The target was a DNA-binding transcriptional regulator from Aneurinibacillus with an XRE-family helix-turn-helix domain; the sequence used may be only one domain of the protein.

Target sequence: MPVLIQRSRLKSLLRQMGKTQRWLAKKIHFPYQRINDYANDRRTMPIEIAINCARALECSVEELFDLEEVSPAEWRSWVASRRKE

Starting nanobody: QVQLVESGGGLVQAGGSLRLSCAASESILSFESVGWFRQAPGPEREFVATISTRGGRMYYRNSVKGRFTISRDNAKNTVYLQMNNMKPEDTAVYYCAALAYTDDDDPGDFDYWGQGTQVTVSS

The two are predicted to dock like this:
């Protein structure tokens, strides 16, 4: 079944590691404020950033997100909504 | 005062198993997360495994996935680390740690720490 991203788990994973968002920003050489935006779901994390975060956290990219399985109809509706962007 | 007491450390041969226990002086449910860190000679203390108290979500360092299992017994206020197929690089002092709930947007280290238990894996 298709999945959609419900939210970032970046904040909770960092907490479970005992690391800060500032540590992550430094680790991947990326601006802290942008990491904070991703951690608080204010901005969608680009795939390149997600990959480097996952590498720094030694986890899979999927572990960075809360994922929800959706019906094929819900998936098609989501896909249709992307055409307007 | 929150107290965390580790036990179960010792000497084991490569490929062997050990089980660590961490007894907490209060309910495990009073923390956001509890788990295990380790310190070998040299670099900083490193993350091993944690379990969130809400939902029981577990997170493992990649190098121990499939070999180590974190678990808890809330009735006994105890967290466990089952370590299987142990390797010499697992040699370290293992610490139990607990993360308090906080409103901080970017909190750092775990708040409470045990005294540590030595684990030594011989070739």
């Amino acid at each position: 079944m298709p999945v959609l991203i419900q939210r970032s788990r970046l904040k909770s994973l960092l907490r479970q590691m005992g690391k800060t968002q500032r540590w992550l920003a430094k680790k991947i050489h990326f601006p802290y404020q942008r990491i904070n935006d991703y951690a608080n779901d204010r901005r969608t994390m680009p795939i390149e950033i997600a990959i480097n975060c996952a590498r720094a956290l030694e986890c899979s990219v999927e572990e960075l997100f809360d994922l929800e399985e959706v019906s094929p109809a819900e998936w098609r509706s989501w896909v249709a909504s992307r055409r307007k962007e | 005062q929150v107290q965390l007491v580790e036990s179960g450390g010792g000497l084991v041969q490569a490929g062997g198993s050990l089980r660590l226990s961490c007894a907490a002086s209060e309910s495990i449910l009073s923390f956001e997360s509890v788990g295990w860190f380790r310190q070998a000679p040299g670099p900083e203390r490193e993350f091993v495994a944690t379990i969130s108290t809400r939902g029981g979500r577990m997170y493992y360092r990649n190098s121990v996935k499939g070999r180590f299992t974190i678990s808890r017994d809330n009735a006994k206020n105890t967290v466990y680390l089952q370590m299987n197929n142990m390797k010499p690089e697992d040699t370290a002092v293992y610490y139990c740690a607990a993360l308090a709930y906080t409103d901080d947007d970017d909190p750092g280290d775990f708040d409470y720490w045990g005294q540590g238990t030595q684990v030594t894996v011989s070739s």

The site took in the target's helical stretch from Lys11 to Met17, the loop from Gly18 to Thr20, and surrounding residues including Arg9, Gln21, Arg22, Asn36, Asn40, Glu58, Glu63 and Asp66. The nanobody met it with all three binding loops (CDR1, CDR2 and CDR3) and part of its framework. Numbering runs sequentially along each chain and follows no antibody scheme.

Nothing here was measured: every structure and outcome was computed. Each candidate was built from, and compared with, the best design so far, called the reference. All substitutions were in the nanobody.

## Candidate 1: position 110

The first substitution was phenylalanine 110 to tryptophan, in CDR3, where the phenyl ring lay against the target's Gln16 and Gly18. Predicted binding was essentially unchanged, so the starting design remained the reference. Tryptophan kept the Gln16 contact and hydrogen-bonded to the backbone of target Arg15. It left Gly18, however, and nanobody Phe37 lost its packing on target Met17, so gains and losses may have cancelled.

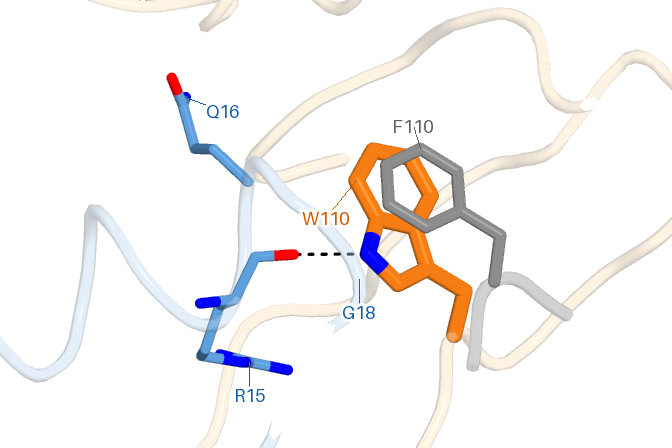
Phenylalanine 110 to tryptophan beside Arg15, Gln16 and Gly18, with the old side chain gray, the new one orange and target residues blue. Dashes in these pictures mark polar contacts in a single prediction; the discussion ignores those that don't recur across predictions.

## Candidate 2: position 32

In CDR1, a salt bridge to the target's Arg15 was tested by changing glutamate 32 to aspartate. This candidate scored below the reference and could not be placed reliably on the target. Aspartate has the same charge but is one carbon shorter, so it may have lacked the reach.

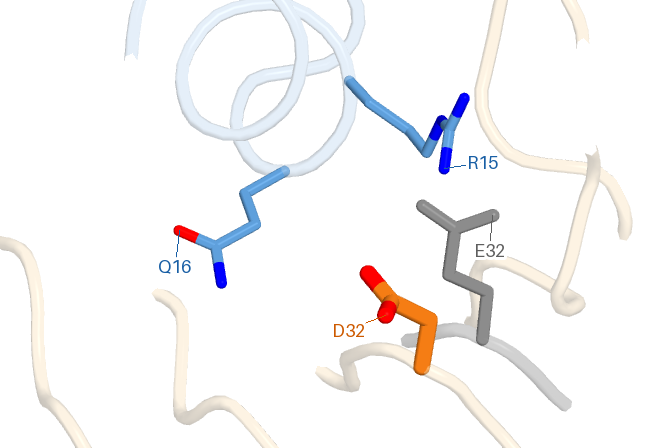
Glutamate 32 to aspartate, near target Arg15 and Gln16.

## Candidate 3: positions 58 and 99

Two substitutions came together: methionine 58 to threonine in CDR2 and leucine 99 to tyrosine in CDR3. The methionine had no consistent target contact, while the leucine rested against target Arg15. The pair was predicted to diminish binding, and the binding arrangement became uncertain. Crowding by tyrosine was a possible cause, but this candidate could not separate the two changes.

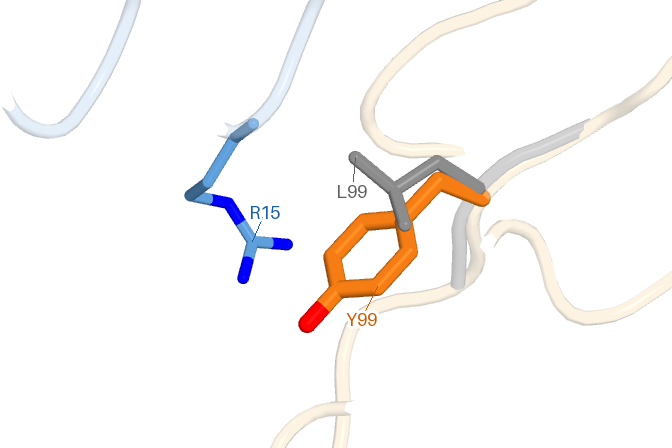
Leucine 99 to tyrosine by target Arg15, with the variant superimposed on the earlier design's pose.

## Candidate 4: position 99

The same contact with target Arg15 was altered by a single substitution, leucine 99 to phenylalanine. The result fell below the reference, with no dependable model of the complex. A rigid ring may fit beside this arginine less easily than a smaller, branched side chain.

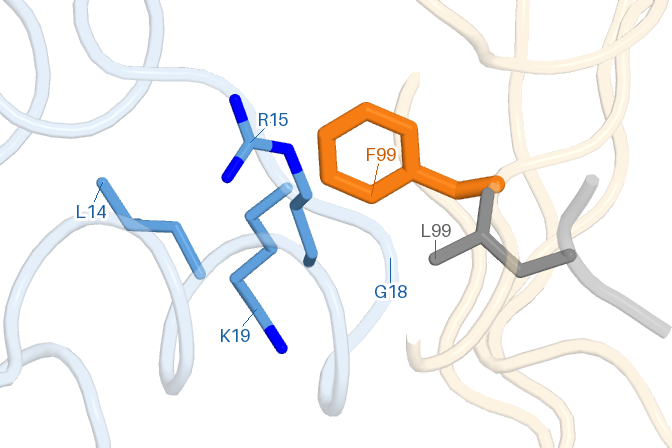
Leucine 99 to phenylalanine, among target Leu14, Arg15, Gly18 and Lys19.

## Candidate 5: position 105

Next came aspartate 105 to lysine, in CDR3. The aspartate formed a salt bridge with the target's Lys11, hydrogen-bonded to Asn36 and Asn40, and bonded through its own backbone to Gln21. Binding was predicted to diminish, and no clear placement emerged. Lysine would likely repel Lys11, and it cannot accept hydrogen bonds as a carboxylate does.

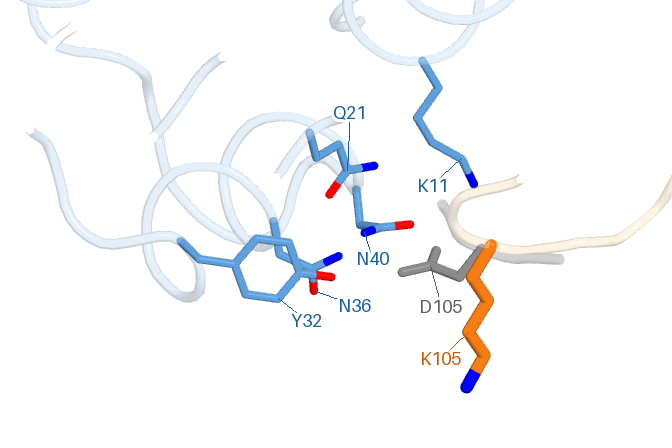
Aspartate 105 to lysine, with target Lys11, Gln21, Tyr32, Asn36 and Asn40.

## Candidate 6: positions 106 and 110

This candidate combined aspartate 106 to asparagine with phenylalanine 110 to histidine. The aspartate lay against target Thr20 and Gln21 and hydrogen-bonded to the backbone of Gln21 and Arg22; the phenylalanine covered Gln16 and Gly18. It scored below the reference, and its position on the target was unresolved. Either the lost charge or the smaller, more polar ring could have been responsible.

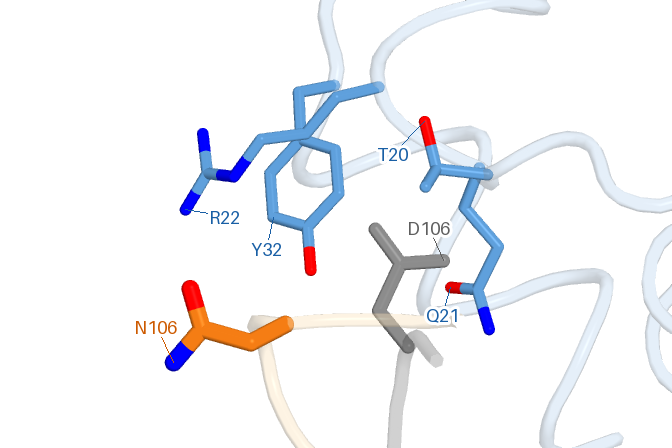
Aspartate 106 to asparagine near target Thr20, Gln21 and Arg22, with the variant overlaid on the earlier pose.

## Candidate 7: positions 32 and 110

Glutamate 32 to aspartate returned, joined by phenylalanine 110 to leucine. The original residues supplied the salt bridge to target Arg15 and the packing on Gln16 and Gly18, respectively. Together the substitutions were predicted to diminish binding, leaving no trustworthy model. Since Asp32 had already been unfavorable alone, the leucine's effect remained unknown.

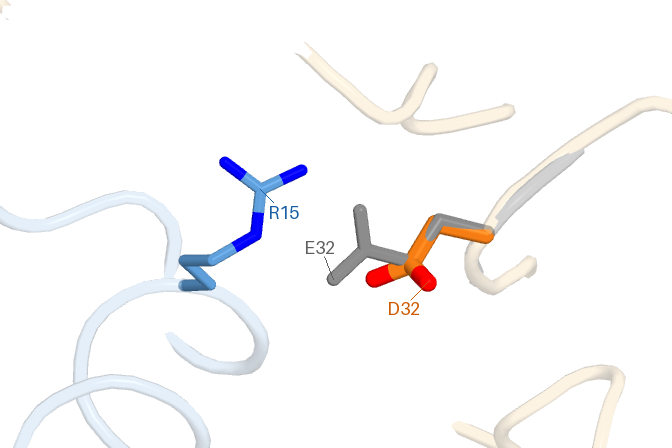
Glutamate 32 to aspartate by target Arg15, with the variant placed on the earlier design's pose.

## Candidate 8: position 59

In CDR2, the substitution was tyrosine 59 to aspartate, replacing a ring that leaned on target Leu13 and Gln16. It scored below the reference, and its contacts could not be determined reliably. A short, charged side chain is probably a poor substitute for an aromatic surface against leucine.

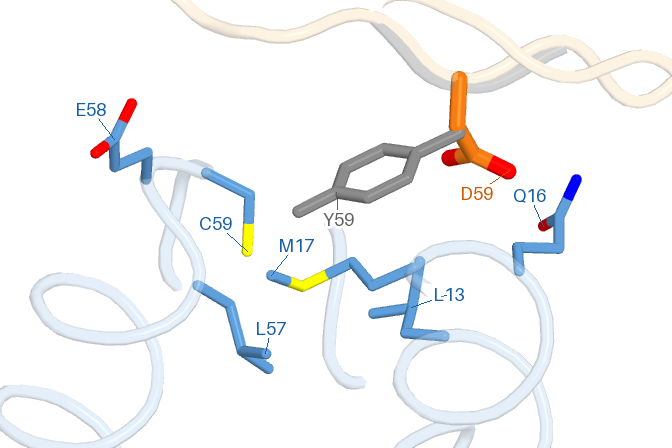
Tyrosine 59 to aspartate near target Leu13, Gln16 and Met17, with the variant superimposed on the earlier pose.

## Candidate 9: position 109

Changing aspartate 109 to glutamate lengthened a CDR3 residue that only grazed target Gly18. This was predicted to boost binding, and the candidate became the reference, carrying Glu109 forward. Glutamate made the same faint contact, so the contacts did not explain the gain.

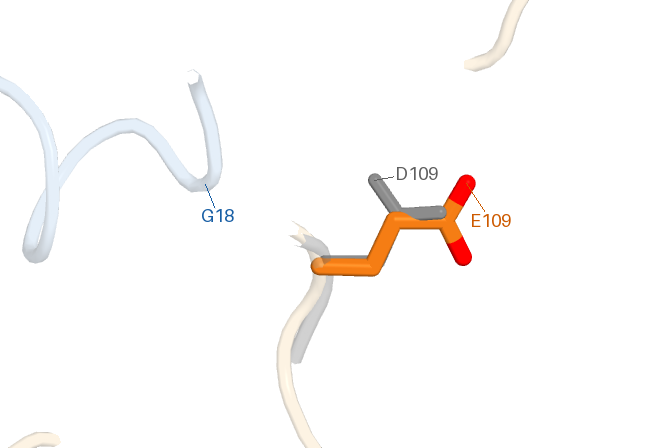
Aspartate 109 to glutamate, beside target Gly18.

## Candidate 10: position 110

Phenylalanine 110 to tryptophan was tried next to Glu109, again replacing a ring that sat on target Gln16 and Gly18. The candidate scored below the reference. Tryptophan hydrogen-bonded to the Arg15 backbone and packed against Arg15 and Gln16. Nanobody Phe37 also reached Gly18, and the backbone of Ala100 bonded to Arg15. Nothing in these contacts accounted for the decline, a reminder that added contacts need not improve a design.

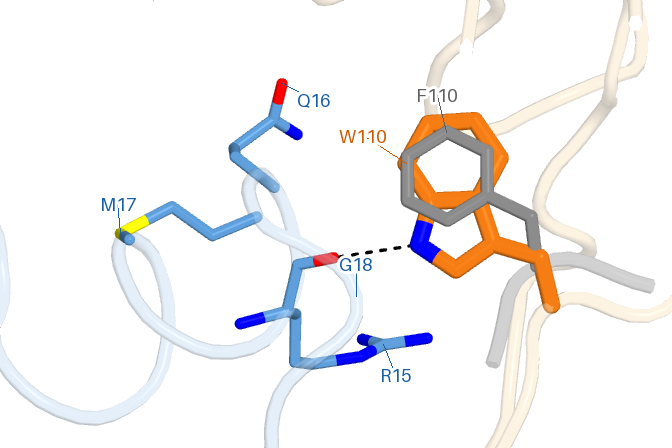
Phenylalanine 110 to tryptophan, along target Arg15, Gln16, Met17 and Gly18.

## Candidate 11: position 99

Leucine 99 to tyrosine was now tested alone, at the contact with target Arg15. It was predicted to diminish binding sharply, and the complex could not be modelled with confidence. Taken with the phenylalanine result, this suggested that the position had little room for an aromatic ring.

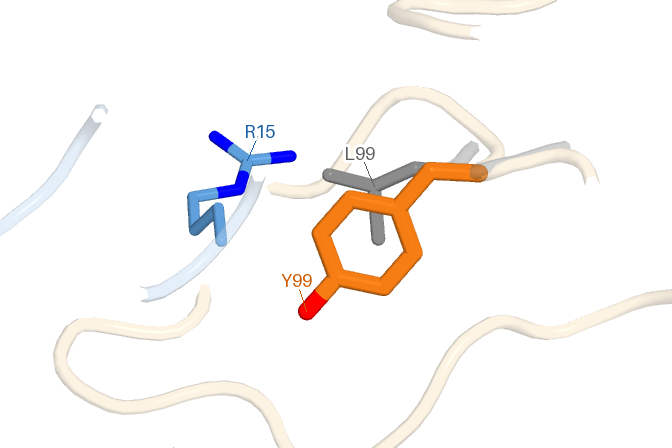
Leucine 99 to tyrosine, next to target Arg15.

## Candidate 12: positions 108 and 109

Glycine 108 to aspartate was paired with glutamate 109 to lysine. The glycine brushed target Gly18, Lys19 and Thr20, and the glutamate only Gly18. The candidate scored far below the reference, with no settled placement. Losing glycine may have strained CDR3, or lysine may have been unwelcome near a lysine- and arginine-rich surface; the two effects were not separable.

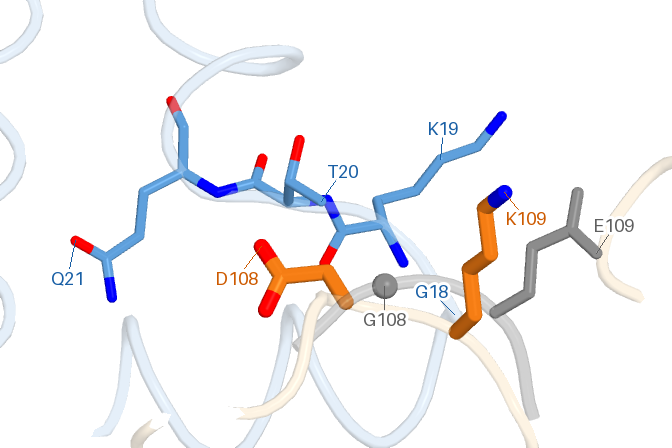
Glycine 108 to aspartate and glutamate 109 to lysine near target Gly18, Lys19 and Thr20, with the variant overlaid on the earlier pose.

## Candidate 13: positions 52 and 100

The substitutions were serine 52 to glutamate in CDR2 and alanine 100 to glutamine in CDR3. The old residues made only glancing contact with target Gln16 and Arg15, respectively. This candidate scored above the reference and replaced it, adding both changes to Glu109.

Glu52 still only skimmed Gln16, and Gln100 had no persistent contact. Nanobody Ser33 gained a hydrogen bond to Gln16, while Thr50 and Arg57 each lost a backbone-mediated bond to it. The extra negative charge may have suited the basic site, but neither substitution could be credited alone.

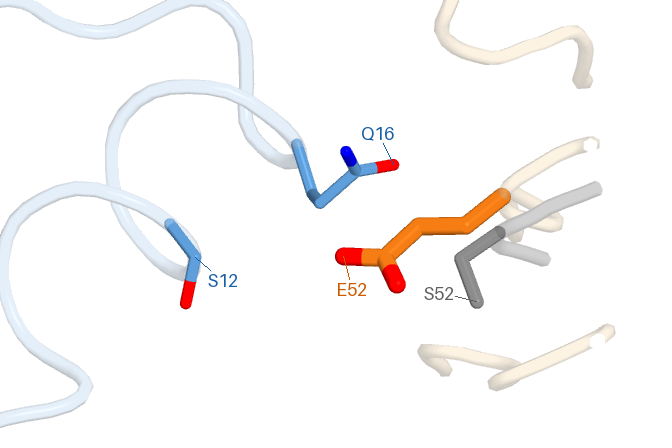
Serine 52 to glutamate, near target Ser12 and Gln16.

## Candidate 14: position 106

Aspartate 106 to lysine reversed the charge of a residue that nestled against target Thr20 and Gln21 and bonded to the backbone of Gln21 and Arg22. A large drop in binding was predicted. Lysine made only a slight contact with Arg15, and neighboring nanobody Asp105 lost its hydrogen bonds to Gln21, Asn36 and Asn40. Backbone NH groups at the start of a helix often favor aspartate, and removing such an anchor may have dislodged this part of CDR3.

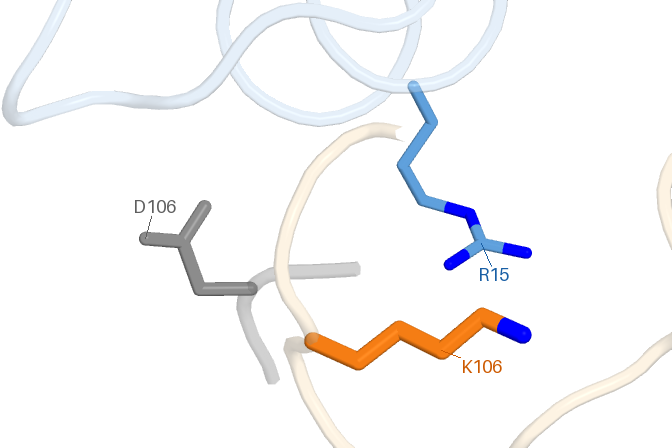
Aspartate 106 to lysine by target Arg15, with the old binder superimposed on the new pose.

## Candidate 15: positions 57 and 59

CDR2 received arginine 57 to glycine and tyrosine 59 to serine. The arginine formed a salt bridge with target Asp66 and lay against Arg9 despite their like charges; the tyrosine covered Leu13 and Gln16. The candidate scored far below the reference and yielded no credible arrangement. Losing the salt bridge and packing surface probably outweighed any relief of repulsion, though each substitution's share was unknown.

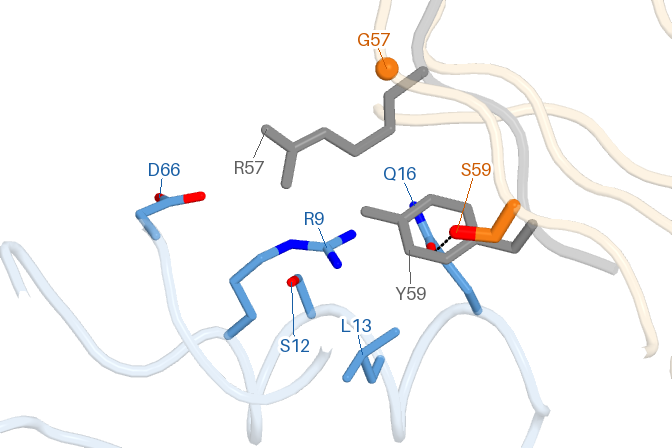
Arginine 57 to glycine and tyrosine 59 to serine, with target Arg9, Leu13, Gln16 and Asp66.

## Candidate 16: position 59

The ring on target Leu13 and Gln16 was replaced again, this time by changing tyrosine 59 to arginine. The substitution was predicted to diminish binding. Arginine packed against Leu13, Gln16 and Met17 and hydrogen-bonded to the backbone of target Leu13 and Leu57. Nanobody Glu52 and Asn62 gained contacts with Gln16 and Glu58, respectively, but Ser33 lost its bond to Gln16 and Lys65 its salt bridge to Glu63. As with aspartate, a charged residue seemed to suit this patch less than a neutral ring.

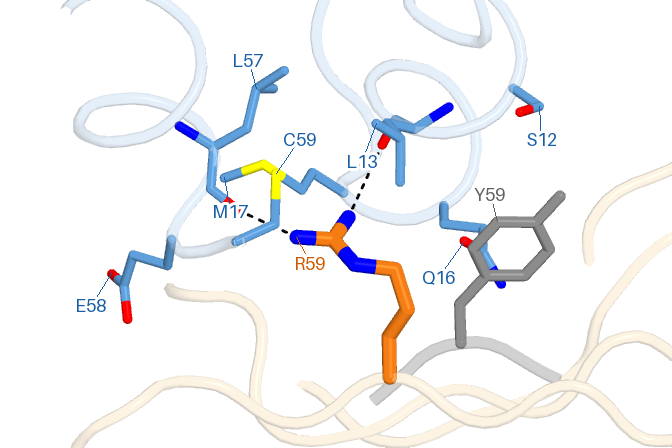
Tyrosine 59 to arginine, among target Leu13, Gln16, Met17 and Leu57.

## Candidate 17: position 107

Proline 107 to isoleucine altered a CDR3 residue that pressed against target Arg15. The candidate scored below the reference. Isoleucine made only light contact with Arg15, Lys19 and Thr20, and nanobody Asp106 lost its bond to the Arg22 backbone. Proline's rigidity may have held the adjacent aspartate in place.

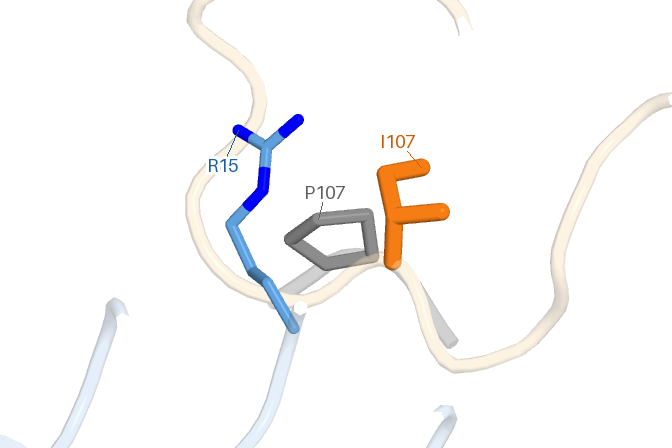
Proline 107 to isoleucine, beside target Arg15.

## Candidate 18: position 110

Phenylalanine 110 to tryptophan was made in the reference carrying Glu52, Gln100 and Glu109, where the ring still rested on target Gln16 and Gly18. Here it was predicted to boost binding, and the candidate became the reference. Tryptophan again packed on Gln16 and bonded to the Arg15 backbone, while nanobody Glu52 gained a salt bridge to target Arg9. That backbone bond had also formed when the substitution was neutral or unfavorable, so the benefit seemed to depend on the surrounding sequence, perhaps through the new bridge.

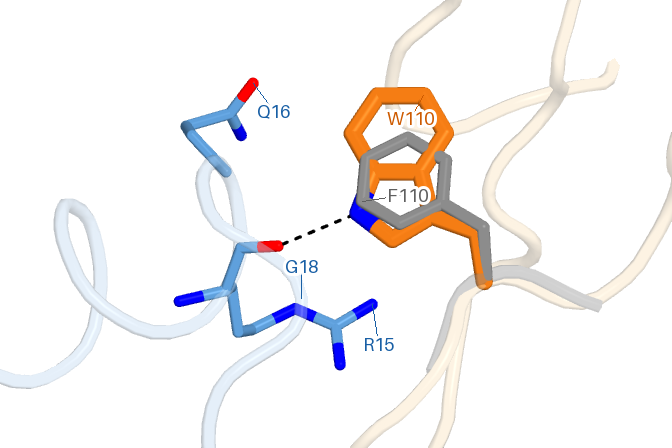
Phenylalanine 110 to tryptophan, with target Arg15, Gln16 and Gly18.

## The resulting design and its lessons

Candidate 18 was the best overall, carrying serine 52 to glutamate, alanine 100 to glutamine, aspartate 109 to glutamate and phenylalanine 110 to tryptophan. It scored far above the starting design, although confidence in its predicted interface was moderate.

Final nanobody: QVQLVESGGGLVQAGGSLRLSCAASESILSFESVGWFRQAPGPEREFVATIETRGGRMYYRNSVKGRFTISRDNAKNTVYLQMNNMKPEDTAVYYCAALQYTDDDDPGEWDYWGQGTQVTVSS

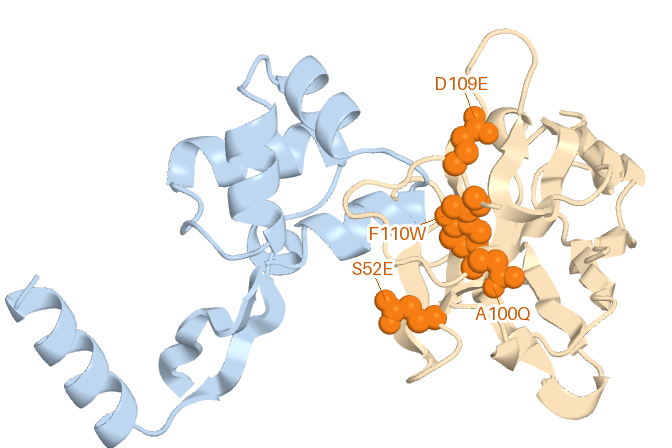
The whole final complex, with the target pale blue, the nanobody pale orange and side chains that differ from the start as orange spheres.

The predictions favored acidic nanobody residues facing the target's basic and hydrogen-bonding groups: Glu32 at Arg15, Asp105 at Lys11, Asn36 and Asn40, and Asp106 at the Gln21 and Arg22 backbone. The final model also paired Glu52 with target Arg9 and Glu44 with target Lys19. Positive charge had its place opposite the target's acids, with Arg57 at Asp66 and Lys65 at Glu63.

For packing, they favored compact Leu99 and Pro107 against target Arg15, and aromatic Tyr59 over Leu13 and Gln16, while framework Phe37 and Phe47 covered target Met17. Tryptophan at 110 was preferred only alongside Glu52, Gln100 and Glu109. Glutamate at 109 was favored despite minimal contact.

The predictions argued against shortening Glu32, placing an aromatic ring at 99, putting lysine at 105 or 106, charging position 59, or exchanging Pro107 for isoleucine. The paired changes at 57 and 59, 106 and 110, and 108 and 109 were also disfavored. Overall, they favored preserving the charged anchors and close packing while varying the lightly engaged positions around them.